The target is a rhodanese-like domain-containing protein from Flavobacterium.

Target sequence: MKNQILKTSLTAIAFLWAVAVFSQGQSANVLLDAFYSKIKTQKSPQIIDARGPDEFALNHIEGAVNFNTKSEDFEKRVAALDSTKPVFIYSIAAYRSGLLSTELSKRGFSEVYILEGGIANWIGGGNLFTVI

Starting minibinder sequence: MELKFEFLRHRKLKDGFIEFTFKEVNSGMVFSIVAKGKKLHVRILSKPKQSKEEILIFIYNQKQIKKALRKEQKKIQ

The predicted pose of the binder on its target:
Amino acid sequence: MKNQILKTSLTAIAFLWAVAVFSQGQSANVLLDAFYSKIKTQKSPQIIDARGPDEFALNHIEGAVNFNTKSEDFEKRVAALDSTKPVFIYSIAAYRSGLLSTELSKRGFSEVYILEGGIANWIGGGNLFTVI
Amino acid sequence: MELKFEFLRHRKLKDGFIEFTFKEVNSGMVFSIVAKGKKLHVRILSKPKQSKEEILIFIYNQKQIKKALRKEQKKIQ
Repeated sequence: MKNQILKTSLTAIAFLWAVAVFSQGQSANVLLDAFYSKIKTQKSPQIIDARGPDEFALNHIEGAVNFNTKSEDFEKRVAALDSTKPVFIYSIAAYRSGLLSTELSKRGFSEVYILEGGIANWIGGGNLFTVI
Repeated sequence: MELKFEFLRHRKLKDGFIEFTFKEVNSGMVFSIVAKGKKLHVRILSKPKQSKEEILIFIYNQKQIKKALRKEQKKIQ
């Protein structure tokens, strides 16, 4: 018995389950192409550099603001964000971005995206960055 | 580690700014710079295969990038 319809249904259920699991959180790690594409849909994208201030001062993604969970003005910076719009977070790796993403999700942010591979992926993809 | 830059070209953009293009000799990485006020807008145009570490070295050595740019800017004044 060739259960091609059953195999397709089980595969579709597994796919929907995987999508549902990823969609249950208010944040997601995304690859560079998705990160860039989502930013381009925004008139005023909310881009956060979760690195330290010295790292940000050397270079950053154009339009990014700098803060993380250790920033003295963290609560003020979070209050300045629009929780109904996407937030795009990057760092060197995932740790500082993940900490910030967790705090934003707790505060009701609807969409939070973390750049997989951090700023090196952004720059290596030929995307514009700023040097101060 | 010291980066080494070879100047390739410059061109005037539609908005009147000047784009300078360089190659980092050791990595072969090609990049462009447009200076707008105090900010340098940089884009990598071509990179070698083992690029993550080289990109990190590049982005943390901004003084050398600025020095290379200043040298070429003086030539066109």

All the structures here, and every gain or loss in binding, are computed estimates rather than measurements.

## Binder position 43

What's the verdict on R43F? Unfavourable, with weaker predicted binding. A charged side chain on the binder's fourth strand becomes aromatic, but neither design settles reliably on the target, so contacts cannot explain the drop. The starting design remains the baseline, from which variants are built and against which they are judged.

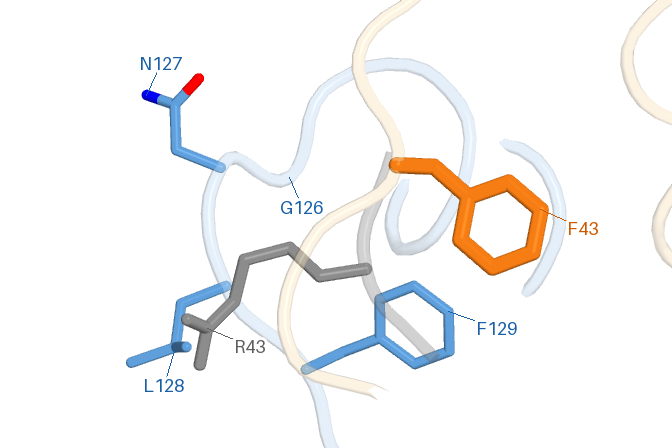
R43F with target residues Gly126 to Phe129, showing the old side chain in gray, the new in orange and the target's residues in blue. Dashes in these pictures mark polar contacts in a single prediction; a bond that most other predictions lack is treated as absent in the text.

## Binder positions 42 and 58

Is binding to the target preserved in the V42F and F58L variant? No, it's predicted to be reduced. The fourth strand gains a ring and the first helix loses one. With placement still uncertain, there are no contacts to interpret, and the baseline stands.

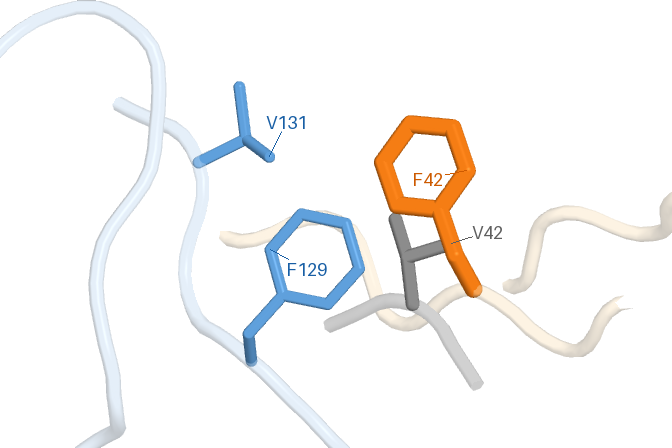
V42F with target Phe129 and Val131.

## Binder positions 41 and 60

How would you describe the impact of H41M and Y60F on binding? Negative, the model suggests. Both remove hydrogen-bonding groups, from the fourth strand and first helix respectively. No dependable binding mode emerges to explain the result, and neither is kept.

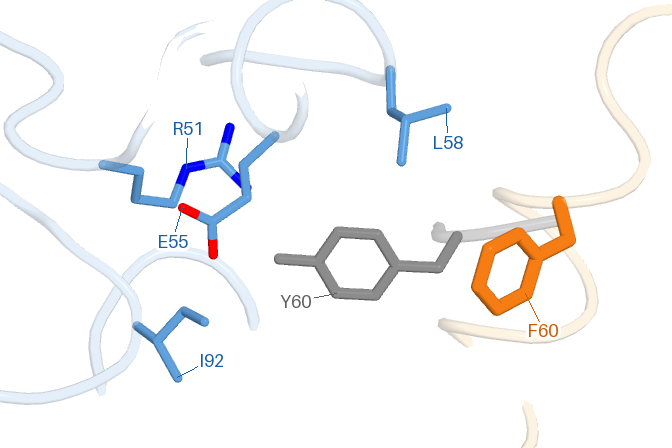
Y60F with target Arg51, Glu55, Leu58 and Ile92.

## Binder positions 50 and 59

Do Q50H and I59M improve binding, or are they a liability? They greatly improve predicted binding, and a well-defined complex appears.

The binder's Met59, in the first helix, rests against the target's helical Ile119, Ala120 and Ile123, while its backbone hydrogen-bonds to target Asn59. Unbranched, flexible methionine may fit this hydrophobic patch better than isoleucine. The binder's His50, in a loop, makes no lasting target contact, though the pairing leaves the credit uncertain. Both enter the baseline.

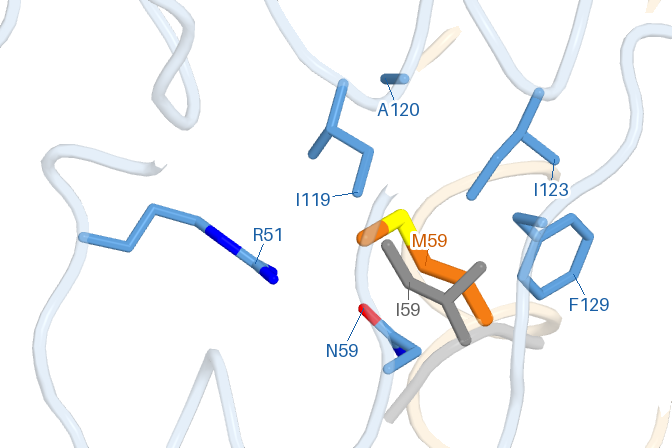
I59M with target Asn59, Ile119, Ala120 and Ile123.

## Binder position 40

What would you expect L40M to do to the strength of binding, if anything? It is predicted to weaken it. The binder's Leu40, on the fourth strand, pairs backbone to backbone with target Val131 and lies against its side chain. Methionine does both too, so the contacts leave the loss unexplained. Leucine stays.

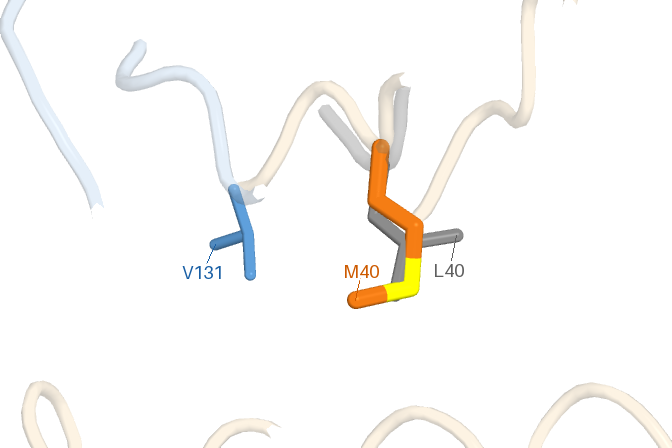
L40M with target Val131.

## Binder positions 38 and 43

What's the verdict on K38L and R43A? Very unfavourable, with far weaker predicted binding. The binder's Lys38, in a loop, only grazes target Val131 and Ile132, while its Arg43 leans on target Leu128. The variant has no reliable placement. Alanine may be too short to cover that leucine, but either substitution could be responsible, and both are dropped.

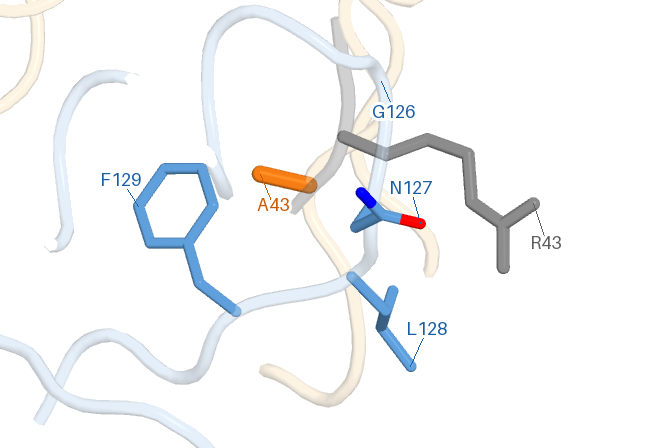
R43A, overlaid on the earlier design's pose, with target Gly126 to Phe129.

## Binder positions 39 and 40

Is binding preserved in the K39L and L40F variant? No, it's sharply reduced in the model. The binder's Lys39, on the fourth strand, forms a salt bridge with target Glu62 and touches Thr130. Leucine cannot supply that charge, and a ring at binder position 40 may crowd target Val131. The complex becomes ill-defined, and the baseline holds.

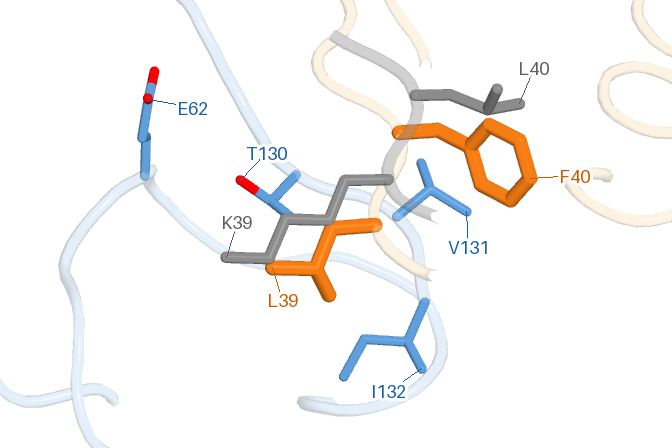
K39L and L40F with target Glu62, Thr130, Val131 and Ile132.

## Binder position 66

How would you describe the impact of K66E on binding? Negative, by prediction. From the second helix, the binder's Lys66 hydrogen-bonds to the backbone of target Ile132. Glutamate holds no steady contact, probably because it cannot donate a hydrogen bond to a backbone oxygen. The binder's Leu40 also stops packing against target Val131. Lysine is retained.

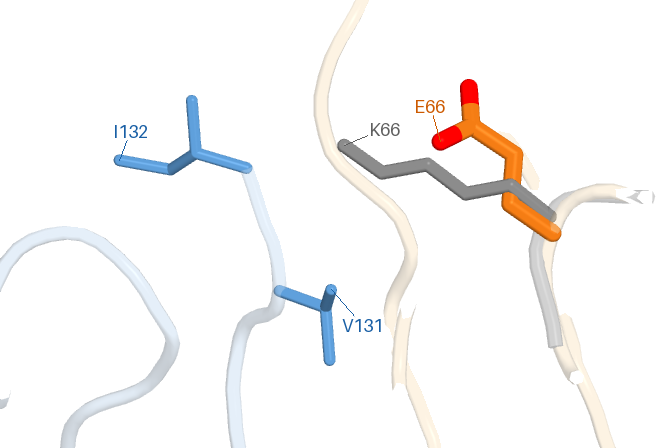
K66E with target Val131 and Ile132.

## Binder positions 42 and 44

Do V42M and I44Y improve binding, or are they a liability? They're a serious predicted liability. Like valine, the binder's Met42 pairs with the backbone of target Phe129 and touches Phe129 and Val131. Further along the strand, Tyr44 meets target Ile123 as isoleucine does.

The differences lie elsewhere. The binder gains contacts with target Gly125 and Ile92, but its Ile55 leaves target Gly124 and its Phe58 leaves target Phe129. The larger side chains may shift the first helix into a poorer fit. Neither is adopted.

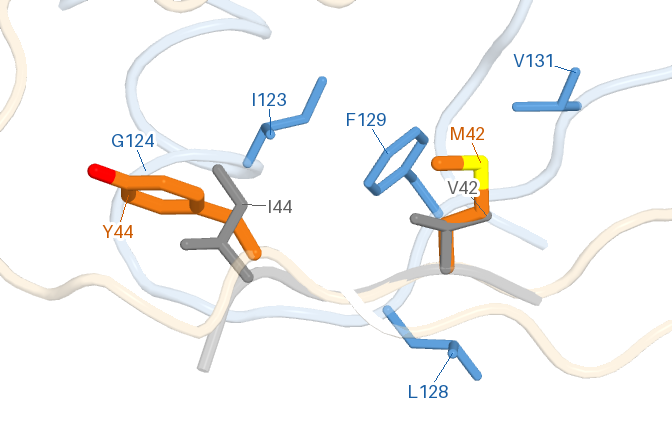
V42M and I44Y with target Ile123, Gly124, Phe129 and Val131.

## Binder positions 40 and 43

What would you expect L40H and R43L to do to binding strength? The model has them weakening it severely, leaving no clear binding mode. Polar histidine may be a poor replacement for leucine against target Val131, while position 43 loses the charge and reach of arginine beside target Leu128. Their effects cannot be separated, and both are discarded.

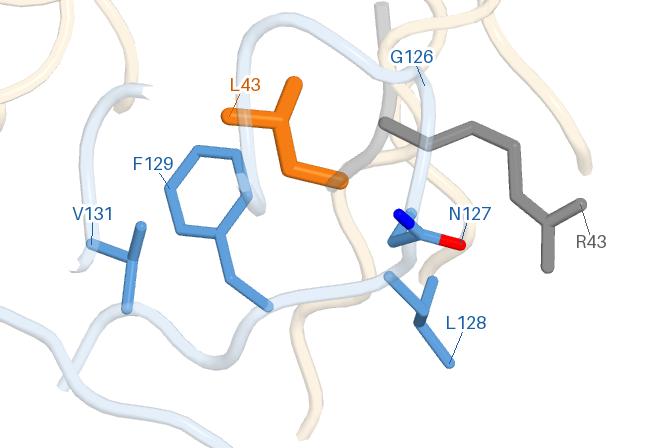
R43L, overlaid on the earlier design's pose, with target Gly126 to Phe129 and Val131.

## Binder positions 58 and 60

What's the verdict on F58Q and Y60L? Strongly unfavourable for predicted binding. In the baseline's first helix, Phe58 meets target Phe129 and Tyr60 meets target Leu58. Without these rings the binder has no settled position, plausibly because broad hydrophobic contacts give way to one polar side chain and one smaller one. Both aromatics stay.

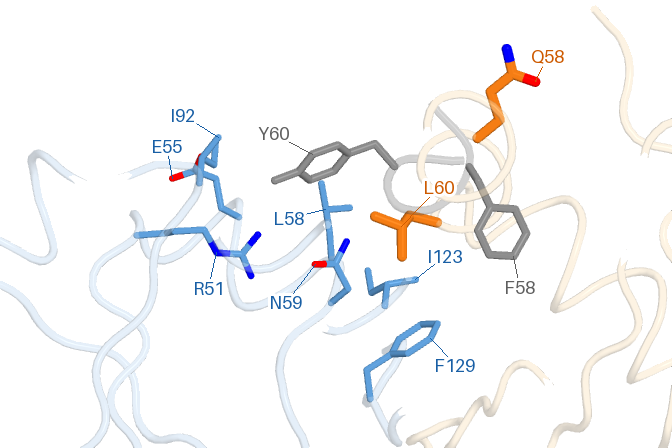
F58Q and Y60L with target Leu58, Ile123 and Phe129.

## Binder position 29

Is binding preserved in the M29I variant? Preserved and improved, according to the prediction. On the binder's third strand, neither methionine nor isoleucine touches the target consistently, so contacts don't explain the gain. Beta-branched isoleucine suits strands and might steady the binder's own fold. It joins the baseline.

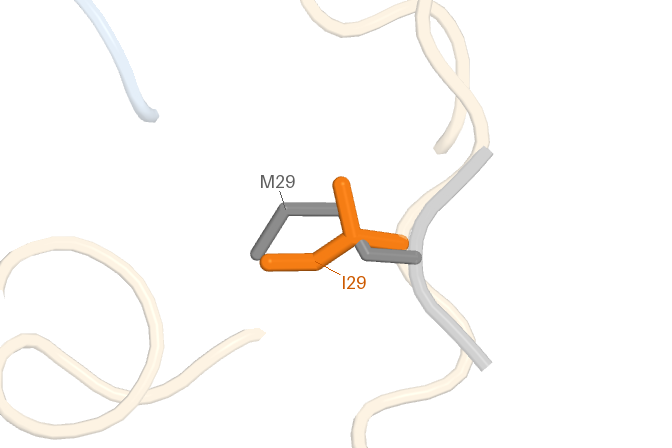
M29I, with no target residue near enough to draw.

## Binder positions 39 and 44

How would you describe the impact of K39L and I44Y on binding? Very negative, in the model. Binder position 39 gives up the charge that pairs with target Glu62, and position 44 puts a bulky ring where isoleucine meets target Ile123. Either could account for the loss of a defined complex. The baseline is unchanged.

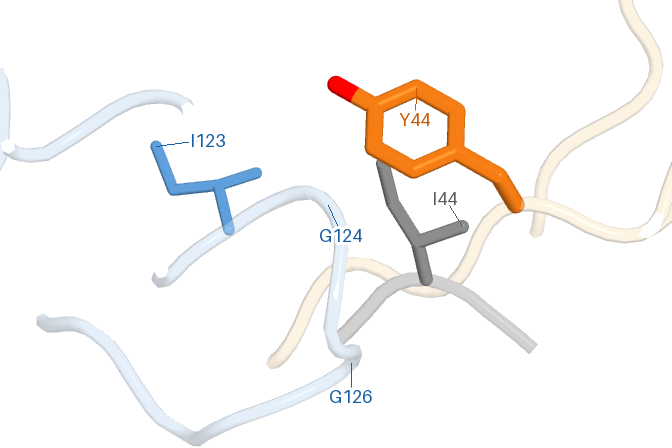
I44Y with target Ile123, Gly124 and Gly126.

## Binder positions 42 and 43

Do V42Q and R43K improve binding, or are they a liability? They improve predicted binding. The binder's Gln42 keeps the backbone pairing and packing with target Phe129 but lets go of Val131. Lys43 only brushes target Gly126 to Phe129, where arginine rests on Leu128.

Elsewhere, the binder's His41 gains a hydrogen bond to target Thr130 and its Phe58 reaches target Ile123. Its Leu40 and Met59 lose packing against target Val131 and Ile119, respectively. This rearrangement may be a better overall fit, though neither substitution can claim it alone. Both are carried forward.

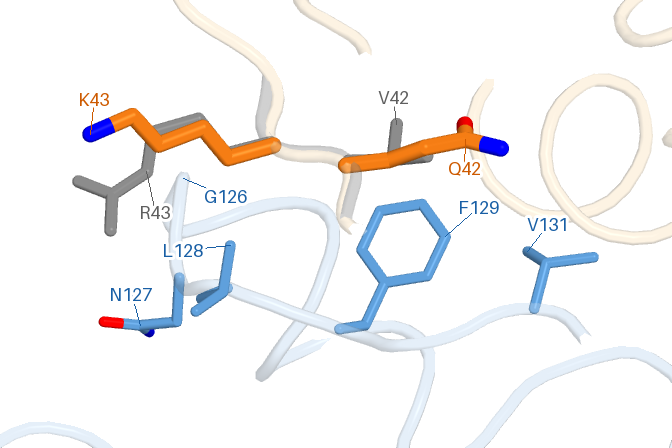
V42Q and R43K with target Gly126 to Phe129 and Val131.

## Binder positions 38 and 62

What would you expect K38M and Q62W to do to binding strength? They are computed to weaken it greatly, and the placement becomes unreliable. The binder's Lys38 is peripheral, but its Gln62, in the second helix, contacts both target Leu58 and Val131. Tryptophan may be too large for that space, although the lost lysine charge could also matter. Neither is kept.

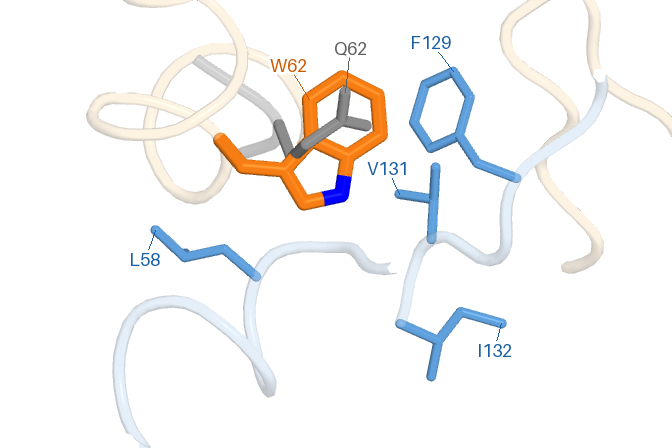
Q62W with target Leu58, Phe129, Val131 and Ile132.

## Binder position 44

What's the verdict on I44Y alone? Very unfavourable, with much weaker predicted binding. The binder's Ile44 sits against target Ile123, and tyrosine here is enough to leave the complex undefined. All three variants carrying it fare badly, even the one that keeps this contact, suggesting that the ring is hard to accommodate beside the target helix. Isoleucine remains.

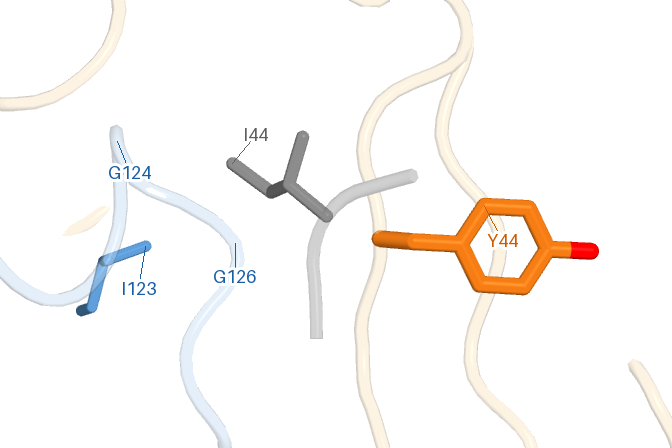
I44Y with target Ile123, Gly124 and Gly126.

## Binder position 42

Is binding preserved in the Q42F variant? No, it's predicted to fall steeply. Phenylalanine keeps glutamine's contacts with target Phe129 and adds Val131. The binder's Lys43 and Met59 also pick up target Leu128 and Ile119, respectively.

However, the binder's His41 loses its hydrogen bond to target Thr130, and its Phe58 loses target Ile123. Both contacts arrive with Gln42 and leave with it, suggesting that glutamine supports an arrangement worth more than the added hydrophobic packing. Glutamine stays.

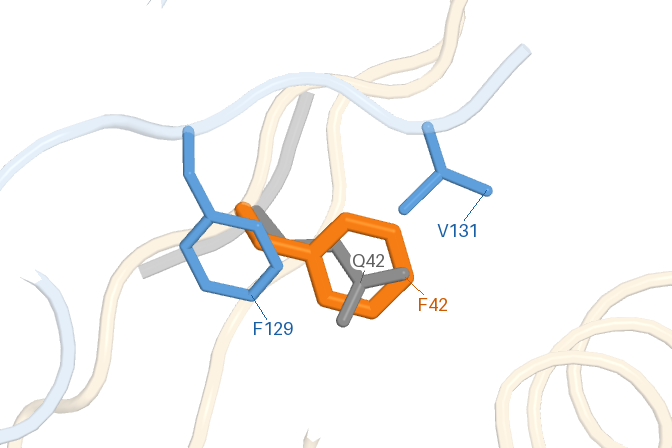
Q42F with target Phe129 and Val131.

## Binder positions 40 and 44

How would you describe the impact of L40T and I44T on binding? Strongly negative, as modelled, with no trustworthy placement. Threonine could still offer the backbone bond that binder Leu40 makes with target Val131, but it is smaller and more polar than either original residue. Poorer cover of target Ile123 by binder position 44 is one possible cause. Both are dropped.

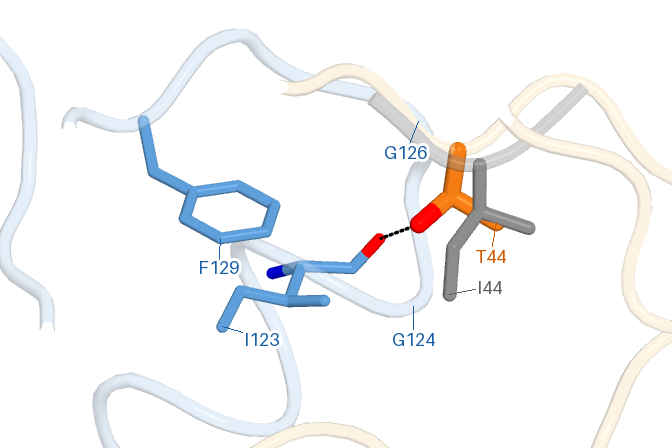
I44T with target Ile123, Gly124, Gly126 and Phe129.

## What the predictions favour

The best design carries M29I, V42Q, R43K, Q50H and I59M. It has a confidently modelled interface and is predicted to bind far better than the start.

Final sequence: MELKFEFLRHRKLKDGFIEFTFKEVNSGIVFSIVAKGKKLHQKILSKPKHSKEEILIFMYNQKQIKKALRKEQKKIQ

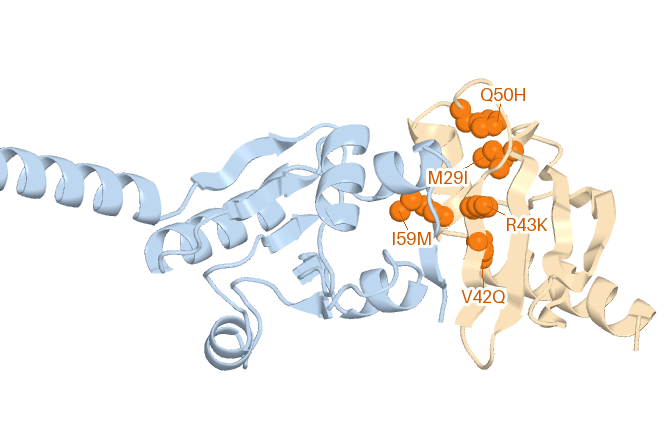
The final complex, with the target pale blue, the binder pale orange and side chains that differ from the start as orange spheres.

The predictions favour a binder strand paired with the target's strand from Phe129 to Val131, through the backbones of binder Leu40 and Gln42. Polar side chains accompany that pairing: positive Lys39 for target Glu62, His41 for target Thr130 and, from the second helix, Lys66 as a donor to the backbone of target Ile132.

Alongside, they favour hydrophobic cover of the target helix at Ala120, Ile123 and Gly124, shared among the binder's aliphatic Ile44, Ile55 and Met59, with Lys52 also touching target Ala120. Aromatic binder Phe58 spans target Ile123 and Phe129, while binder Tyr60 and Gln62 meet target Leu58. Away from the interface, isoleucine is preferred to methionine at binder position 29.

The clearest things to avoid in the binder, each tested singly, are phenylalanine at 42, tyrosine at 44, methionine at 40 and glutamate at 66. Paired substitutions also caution, less decisively, against removing the charge at 39, removing the rings at 58 and 60, or placing tryptophan at 62. In these models, side chains that fit and keep their polar partners do better than added hydrophobic bulk.